The target is an anti-anti-sigma factor from Hymenobacter: MDILKLSQPNVFVVSLRGKCEGEQGAKQLVDLLREATQKQAGTLWLLCQELTAIDFRAQQALLRHLPFLQQARIKLTLCGLQPAVQRQFEASGLNTLISLLPSEAYKGPRPILR

The starting antibody Fv, with heavy (HC) and light (LC) chains each numbered sequentially: VH: QVQLQESGPGLVKPSETLSLTCTVSGFSISRSILHWVRQAPGKGLEWLGVIQFGGDIYYNTPFTSRLTISVDTSKNQFSLKLSSVTAADTAVYYCARPYSPESPHWGQGTLVTVSS VL: EIVLTQSPDFQSVTPKEKVTITCRASQSVLDNLHWYQQKPDQSPKLLIKHVSQSISGIPSRFSGSGSGTDFTLTINSLEAEDAATYYCQQNQVTTSTFGQGTKLEIK

Backbone model:
């Protein structure tokens, strides 16, 4: 999975591209969540328009790290999930623990592709 | 096609253990987050606990010593046991899954009365 | 424990009026605040998730607002079928809680 980052005061914005699968995908996601905590970001945005898959292991890793984001008082929002990925979150119940918004609702800065 | 159905005895004696089962169909219990919620007659909703996918279980603080939540994946069943019950445990008990636009997220509920 | 306090406990309302129900949290729940409707002898039904996000099949007259500790459910142009008890719920922490409920009745 390719990751593009933009850090600003109190905001960490990350664009996720490709497939978040297997042990490596889960590790990439966990490292990103830990980085948001280390930066003391008040808000973490995951831009997911180009995220094509997130497997059960990665979803479980996300679920298990929500209490750490809560303790750090980080608001996590996912923007622009593709319909198939959004249905997976709805089936597992992550959609009630994590705010999911359409791409149009995101009005902040975007990480710059080279 | 998704269904959640609570079952168990409607009457339990004081000091005994209340035991309920939620039987689910149309989804795999091992891949979902599931809650127990209760409502005493004429009162509000009270969250009891949750099992999350991956097996993590969390209880509402007042119930940590009396409440056990478990799952039997082979029967697709989600269970609740509440020990040392009193009349204060008389309630409608609901099993619930998180919101999904294509499926129900609450069972119909089952009344359990604690009485001699 | 995060305590949610709703106001009012009870309100008698007239059809077509705008109704507001408030929920105050004892500590910040960020945007992890949800609203439920429960009609007599029915299971609760989710109306609004994450403060203001709409739910499929819920009439557009229901809306939510607020942040942090202070939240509002608004019913624009109340209908008779909206007579029910309304609950706020937080899941900011794993030990979720509900407000005590607000009962709406039709005059």
């Amino acid at each position: 999975m390719d990751i593009l980052k933009l850090s600003q005061p109190n905001v960490f914005v990350v664009s996720l591209r490709g497939k978040c699968e297997g042990e490596q995908g889960a590790k990439q996601l966990v490292d990103l969540l830990r980085e948001a905590t280390q930066k003391q970001a008040g808000t973490l945005w995951l831009l997911c328009q180009e995220l094509t898959a997130i497997d059960f292991r990665a979803q479980q890793a996300l679920l298990r790290h929500l209490p750490f984001l809560q303790q750090a008082r980080i608001k996590l929002t996912l923007c622009g999930l593709q319909p198939a990925v959004q249905r997976q979150f709805e089936a597992s119940g992550l959609n009630t623990l994590i705010s999911l918004l359409p791409s149009e609702a995101y009005k902040g800065p975007r990480p710059i592709l080279r | 096609q998704v269904q959640l159905q609570e079952s168990g005895p409607g009457l339990v004696k004081p000091s005994e253990t209340l035991s309920l089962t939620c039987t689910v169909s149309g989804f795999s219990i091992s891949r979902s987050i599931l809650h127990w919620v209760r409502q005493a007659p004429g009162k509000g909703l009270e969250w009891l606990g949750v099992i999350q996918f991956g097996g993590d279980i969390y209880y509402n603080t007042p119930f940590t010593s009396r409440l056990t939540i478990s799952v039997d994946t082979s029967k697709n069943q989600f269970s609740l046991k509440l020990s040392s019950v009193t009349a204060a445990d008389t309630a409608v008990y609901y099993c619930a899954r998180p919101y999904s636009p294509e499926s129900p997220h609450w069972g119909q509920g089952t009344l359990v009365t604690v009485s001699s | 424990e995060i305590v949610l306090t709703q106001s009012p406990d009870f309100q008698s309302v007239t059809p077509k009026e705008k109704v507001t129900i408030t929920c105050r949290a004892s500590q910040s729940v960020l945007d992890n605040l949800h609203w439920y409707q429960q009609k007599p002898d029915q299971s609760p039904k989710l109306l609004i998730k994450h403060v203001s996000q709409s739910i499929s099949g819920i009439p557009s007259r229901f809306s939510g607002s607020g942040s942090g500790t202070d939240f509002t459910l608004t019913i624009n142009s109340l209908e008779a079928e909206d007579a029910a008890t309304y609950y706020c719920q937080q899941n900011q922490v794993t030990t979720s809680t509900f407000g005590q409920g607000t009962k709406l009745e039709i005059k």

All structures and binding effects here are computed predictions, not measurements.

## Candidate 1: LC Asp31→Tyr/LC Gln53→Leu

LC Asp31 forms a salt bridge with target Lys75, while LC Gln53 hydrogen-bonds to target Ser99 and rests against Leu101. What's the likely effect of swapping in tyrosine and leucine?

A loss in binding is predicted. The tyrosine hydrogen-bonds to target Lys75 and touches Ser99, but the salt bridge is gone and the leucine finds no lasting partner. Either swap could be responsible.

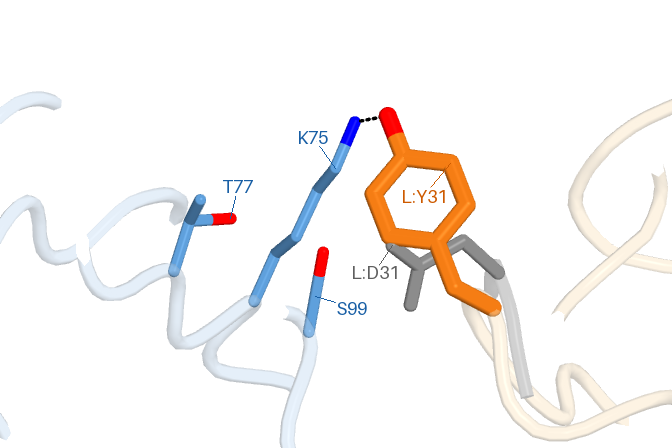
LC Asp31→Tyr beside target Lys75, Thr77 and Ser99, with the old side chain gray, the new one orange and the target blue. Only one of the repeated predictions is pictured each time, with dashes for its possible hydrogen bonds; the discussion ignores those that don't recur across predictions.

## Candidate 2: LC Gln53→Glu

Glutamate keeps the shape of the glutamine facing target Ser99 and Leu101 but adds a charge. Should we worry about binding?

Yes, it is predicted to worsen sharply. Both contacts survive, but LC His50 loses its hydrogen bonds to the target backbone at Asn95 and Ile98. The charge may unsettle this neighboring network.

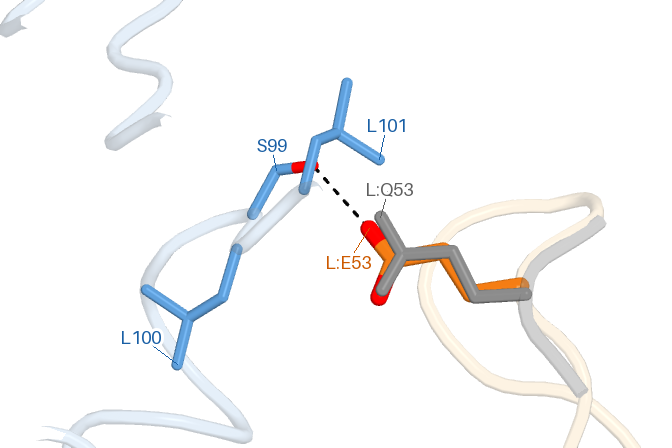
LC Gln53→Glu with target Ser99, Leu100 and Leu101.

## Candidate 3: HC Asp56→Glu/HC Pro98→Leu

HC Asp56 makes a salt bridge with target Arg64, and HC Pro98 sits against target Gly93 and Thr96. Would these two swaps leave binding unaffected?

No, predicted binding drops steeply. The model finds no reliable placement for the antibody, so new contacts are unknown. A longer acid or the loss of proline's rigidity could each spoil the fit.

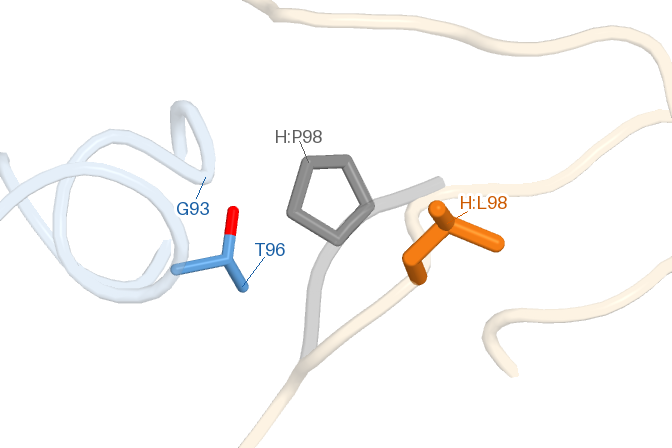
HC Pro98→Leu with target Gly93 and Thr96.

## Candidate 4: HC Ser30→Leu/HC Arg97→Glu

HC Ser30 grazes target Phe56, and HC Arg97 hydrogen-bonds to the backbone of target Ala91. Are a leucine and a charge reversal bad news?

Yes, modelled binding suffers badly, again without a trustworthy structure. Glutamate cannot donate arginine's hydrogen bond and might repel target Glu90, though the leucine may share the blame.

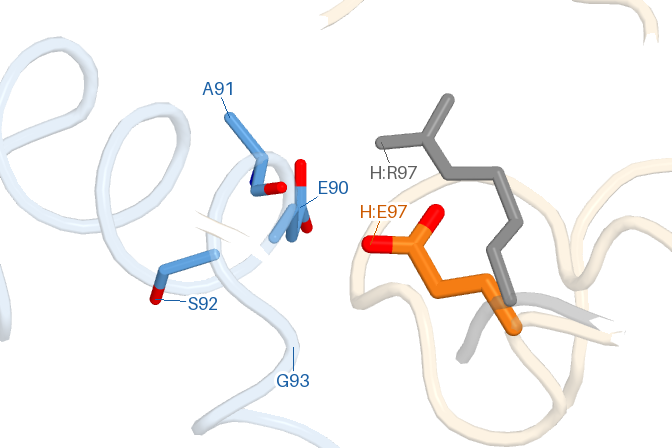
HC Arg97→Glu, laid onto the earlier design's pose, with target Glu90, Ala91, Ser92 and Gly93.

## Candidate 5: LC Asn32→Tyr

In CDR-L1, Asn32 only brushes target Leu97. What should we expect from tyrosine?

A gain in binding is expected, and this becomes the running best. The ring lies against target Gln70 and Leu97, while LC Val93 picks up target Leu63 and Leu66. A few contacts disappear elsewhere, but the larger side chain probably fills space that asparagine leaves open.

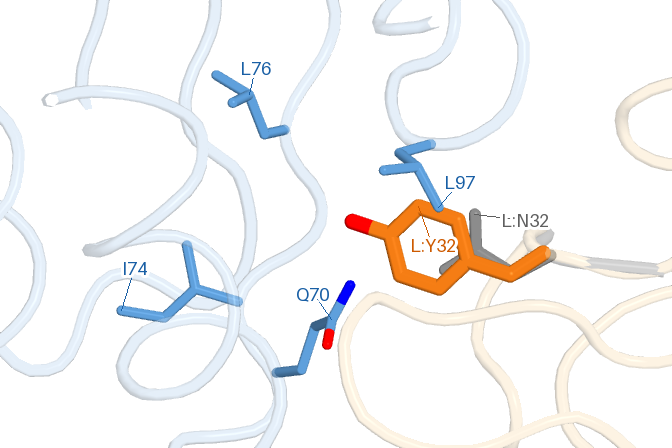
LC Asn32→Tyr with target Gln70, Ile74, Leu76 and Leu97.

## Candidate 6: HC Phe53→Met

In CDR-H2, Phe53 nestles among target Phe56, Gln59, Gln60, Leu63, Ser92 and Leu94. Might methionine wreck binding?

No, the prediction hardly moves, and the running best keeps phenylalanine. Methionine holds on to just Phe56 and Leu63 of the target, suggesting that covering these hydrophobic residues does much of the work.

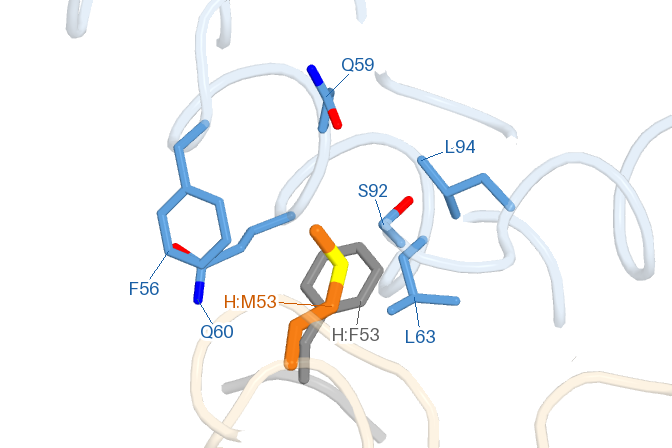
HC Phe53→Met among target Phe56, Gln59, Gln60, Leu63, Ser92 and Leu94.

## Candidate 7: HC Ser32→Val/LC Asn91→Leu

HC Ser32 skims target Ala91 and Ser92, and LC Asn91 now scarcely reaches target Thr96 and Leu97. Is binding indifferent to making both hydrophobic?

No, it is expected to rise, and both swaps join the running best. Valine settles against target Ser92, while leucine's contact stays faint. Nonpolar groups may be cheaper to bury here, but neither swap can take sole credit.

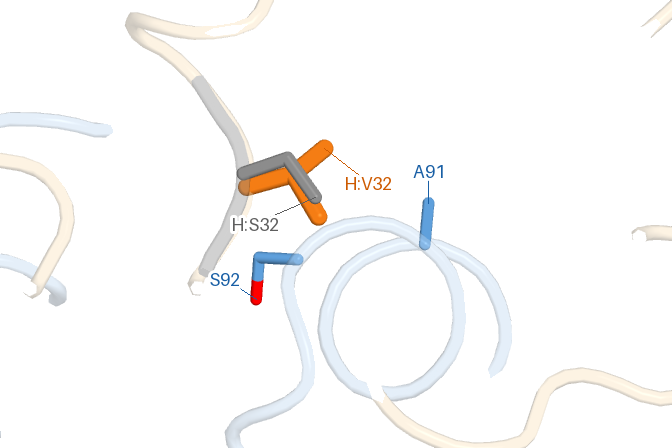
HC Ser32→Val with target Ala91 and Ser92.

## Candidate 8: HC Asp56→Pro

HC Asp56 pairs its charge with target Arg64. Does proline spell trouble?

Yes, computed binding weakens. Proline makes no stable contact with the target, and HC Val32 slips off target Ser92. The missing salt bridge is the simplest explanation, although proline may also reshape the loop.

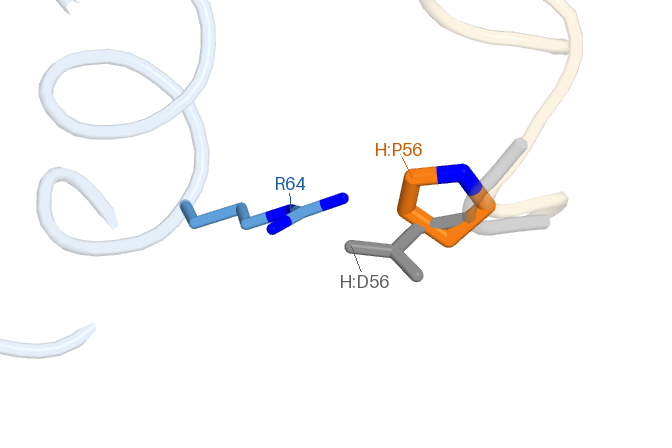
HC Asp56→Pro with target Arg64.

## Candidate 9: HC Ser100→Gly/HC Ser103→Gly

In CDR-H3, Ser100 lightly touches target Glu90, and Ser103 has no regular target partner. What are two glycines likely to do?

They are predicted to strengthen binding, and both enter the running best. HC Gly100 forms a backbone-to-backbone hydrogen bond with target Glu90, and HC Tyr99 now lies against target Glu90, Asn95 and Thr96. Extra backbone freedom from either or both glycines may let the loop seat better.

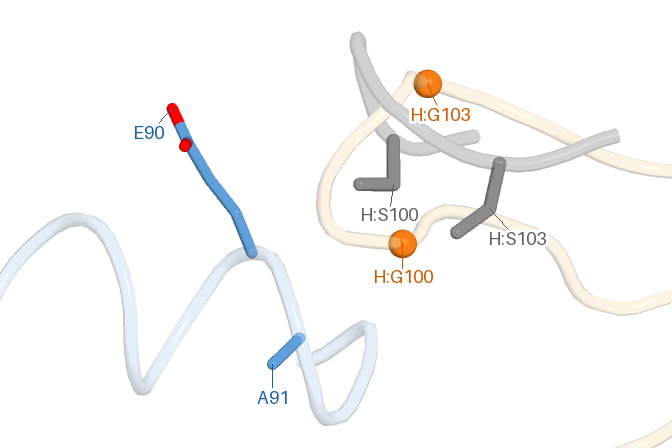
HC Ser100→Gly/HC Ser103→Gly with target Glu90 and Ala91.

## Candidate 10: HC Phe53→Leu/LC Gln53→Val

HC Phe53 covers the patch around target Phe56 and Leu63, and LC Gln53 hydrogen-bonds to target Ser99. Is replacing both a cause for concern?

Yes, binding is predicted to get much worse. Leucine misses target Gln59 and Gln60, valine loses Ser99, and HC Tyr99 gives up its new packing. Since methionine at HC 53 sheds those same glutamine contacts harmlessly, suspicion leans toward the valine, without proof.

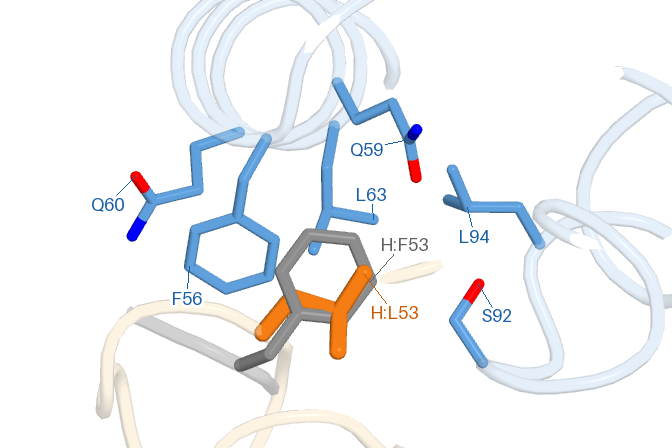
HC Phe53→Leu among target Phe56, Gln59, Gln60, Leu63, Ser92 and Leu94.

## Candidate 11: HC Ile33→Leu

HC Ile33 touches target Gly93 and shares a backbone hydrogen bond with Ser92. Is it true that leucine would leave binding unaffected?

Yes, essentially, according to the prediction, so isoleucine stays. Leucine keeps both contacts and reaches target Leu97, which LC Val93 lets go. It looks like an even trade.

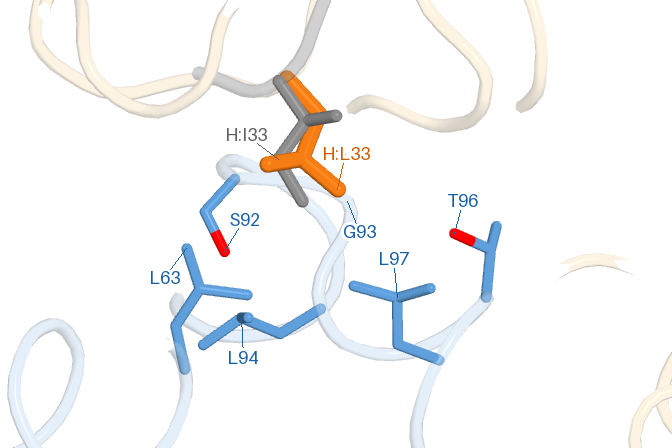
HC Ile33→Leu with target Leu63, Ser92, Gly93, Leu94, Thr96 and Leu97.

## Candidate 12: LC Asp31→Glu/LC Tyr32→Phe

LC Asp31 leans on target Lys75, and LC Tyr32 on target Gln70. Are two conservative swaps bad news?

Yes, predicted binding suffers heavily. Glutamate hydrogen-bonds to target Ser99 instead, and phenylalanine shifts to Leu97 and Ile98. LC Leu30 also loses target Arg73 and Lys75, so together the swaps seem to pull CDR-L1 away from its partners.

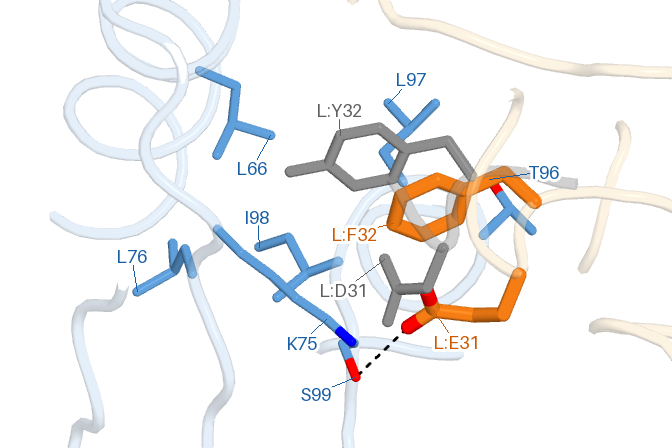
LC Asp31→Glu/LC Tyr32→Phe with target Leu66, Lys75, Leu76, Thr96, Leu97, Ile98 and Ser99.

## Candidate 13: HC Arg97→Tyr

HC Arg97 donates a hydrogen bond to the backbone of target Ala91. What's the likely effect of tyrosine?

Binding is predicted to weaken, even though tyrosine bonds to the backbones of target Glu90 and Ala91. Losing a positive charge near Glu90 may matter, as may contacts lost elsewhere, including HC Tyr99's with that glutamate.

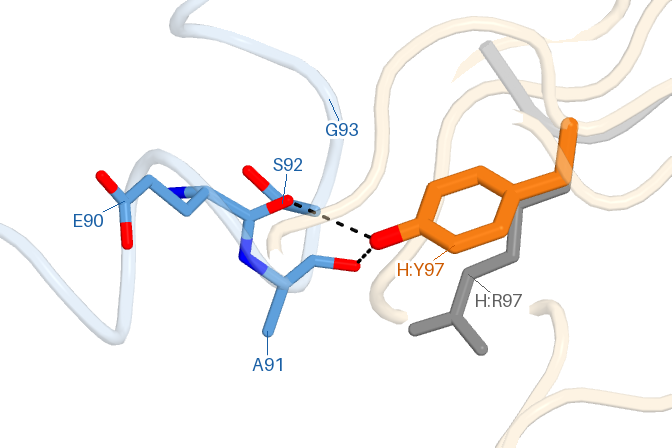
HC Arg97→Tyr with target Glu90, Ala91, Ser92 and Gly93.

## Candidate 14: HC Ile33→His/HC Phe53→Trp

HC Ile33 meets target Ser92 and Gly93, beside the hydrophobic patch under HC Phe53. Should histidine and tryptophan make us nervous?

Yes, a large loss of binding is predicted. Tryptophan keeps phenylalanine's partners, while histidine gains target Leu97 but drops the backbone bond to Ser92. Crowding by the bigger ring or burial of a polar histidine could be at fault.

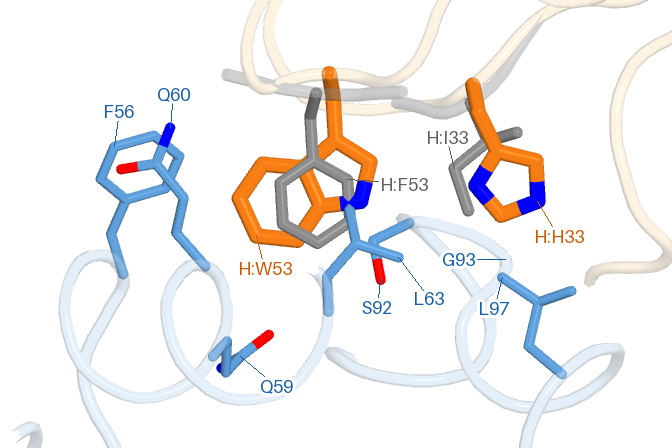
HC Ile33→His/HC Phe53→Trp with target Phe56, Gln59, Gln60, Leu63, Ser92, Gly93 and Leu97.

## Candidate 15: HC Gln52→Tyr

HC Gln52 rests on target Leu63. Would binding stay the same with tyrosine?

Yes, it is modelled as about equal, and glutamine stays. The ring keeps target Leu63 and adds Leu97, which the light chain perhaps covers well enough already.

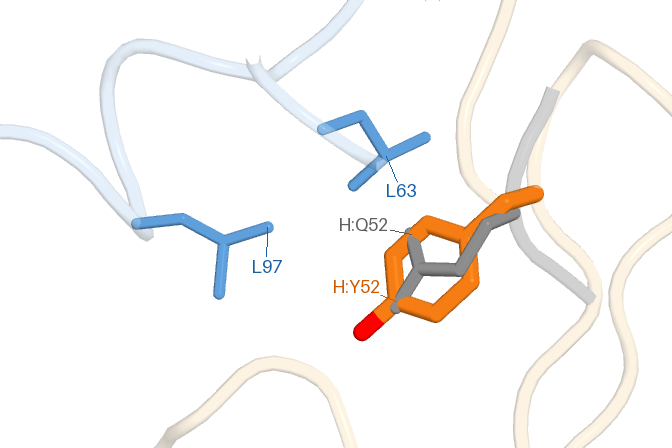
HC Gln52→Tyr with target Leu63 and Leu97.

## Candidate 16: HC Arg97→Asn

HC Arg97 reaches the backbone of target Ala91 with a long, charged side chain. Does a short, neutral one hurt?

Yes, expected binding falls. Asparagine only grazes target Ala91, and HC Tyr99 leaves target Glu90, Asn95 and Thr96. Taken with the tyrosine result, this suggests that arginine's charge or shape helps position CDR-H3.

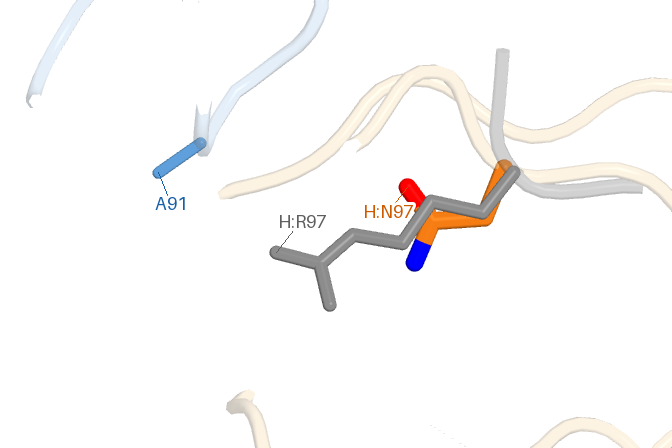
HC Arg97→Asn with target Ala91.

## Candidate 17: LC Gln92→Met

In CDR-L3, Gln92 lies against target Gln70. What is methionine likely to change?

Likely very little, so the swap is not kept. Methionine makes the same contact, which apparently needs no amide.

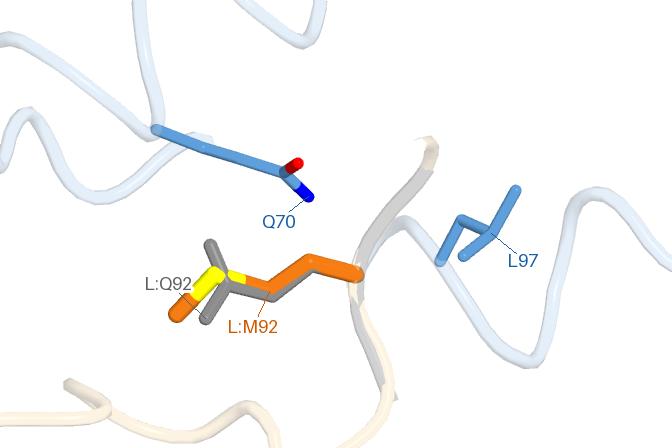
LC Gln92→Met with target Gln70 and Leu97.

## What this target wants

The best design overall is candidate 9, carrying HC Ser32→Val/HC Ser100→Gly/HC Ser103→Gly/LC Asn32→Tyr/LC Asn91→Leu. Its interface is modelled with confidence, and it is predicted to bind far better than the start.

Its sequence: VH: QVQLQESGPGLVKPSETLSLTCTVSGFSISRVILHWVRQAPGKGLEWLGVIQFGGDIYYNTPFTSRLTISVDTSKNQFSLKLSSVTAADTAVYYCARPYGPEGPHWGQGTLVTVSS VL: EIVLTQSPDFQSVTPKEKVTITCRASQSVLDYLHWYQQKPDQSPKLLIKHVSQSISGIPSRFSGSGSGTDFTLTINSLEAEDAATYYCQQLQVTTSTFGQGTKLEIK

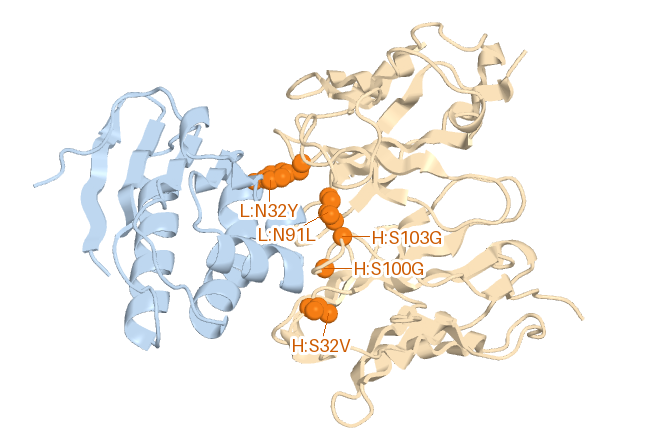
The final complex, with the target pale blue, the binder pale orange and side chains that differ from the start as orange spheres.

On the heavy chain, the predictions favor hydrophobic cover for target Phe56 and Leu63, from phenylalanine or methionine at HC 53, with HC Asp56 facing target Arg64. Along target Glu90 to Ser92, they favor backbone hydrogen bonds from HC Arg97, HC Gly100 and isoleucine or leucine at HC 33. The glycines at HC 100 and 103 are supported only as a pair, as are HC Val32 and LC Leu91.

On the light chain, they favor Tyr32 against target Gln70, the only gain traced to a single swap. They also favor keeping LC Asp31 by target Lys75, a neutral, polar LC Gln53 at target Ser99, and LC His50's bonds to the target backbone.

They argue against an acid at LC 53, proline at HC 56 and replacing HC Arg97. Aliphatic residues at LC 53, histidine and tryptophan at HC 33 and 53, and even conservative changes at LC 31 and 32 also fare poorly, though each is seen only in a paired swap. HC 52 and LC 92 tolerate the replacements tried, with no predicted gain.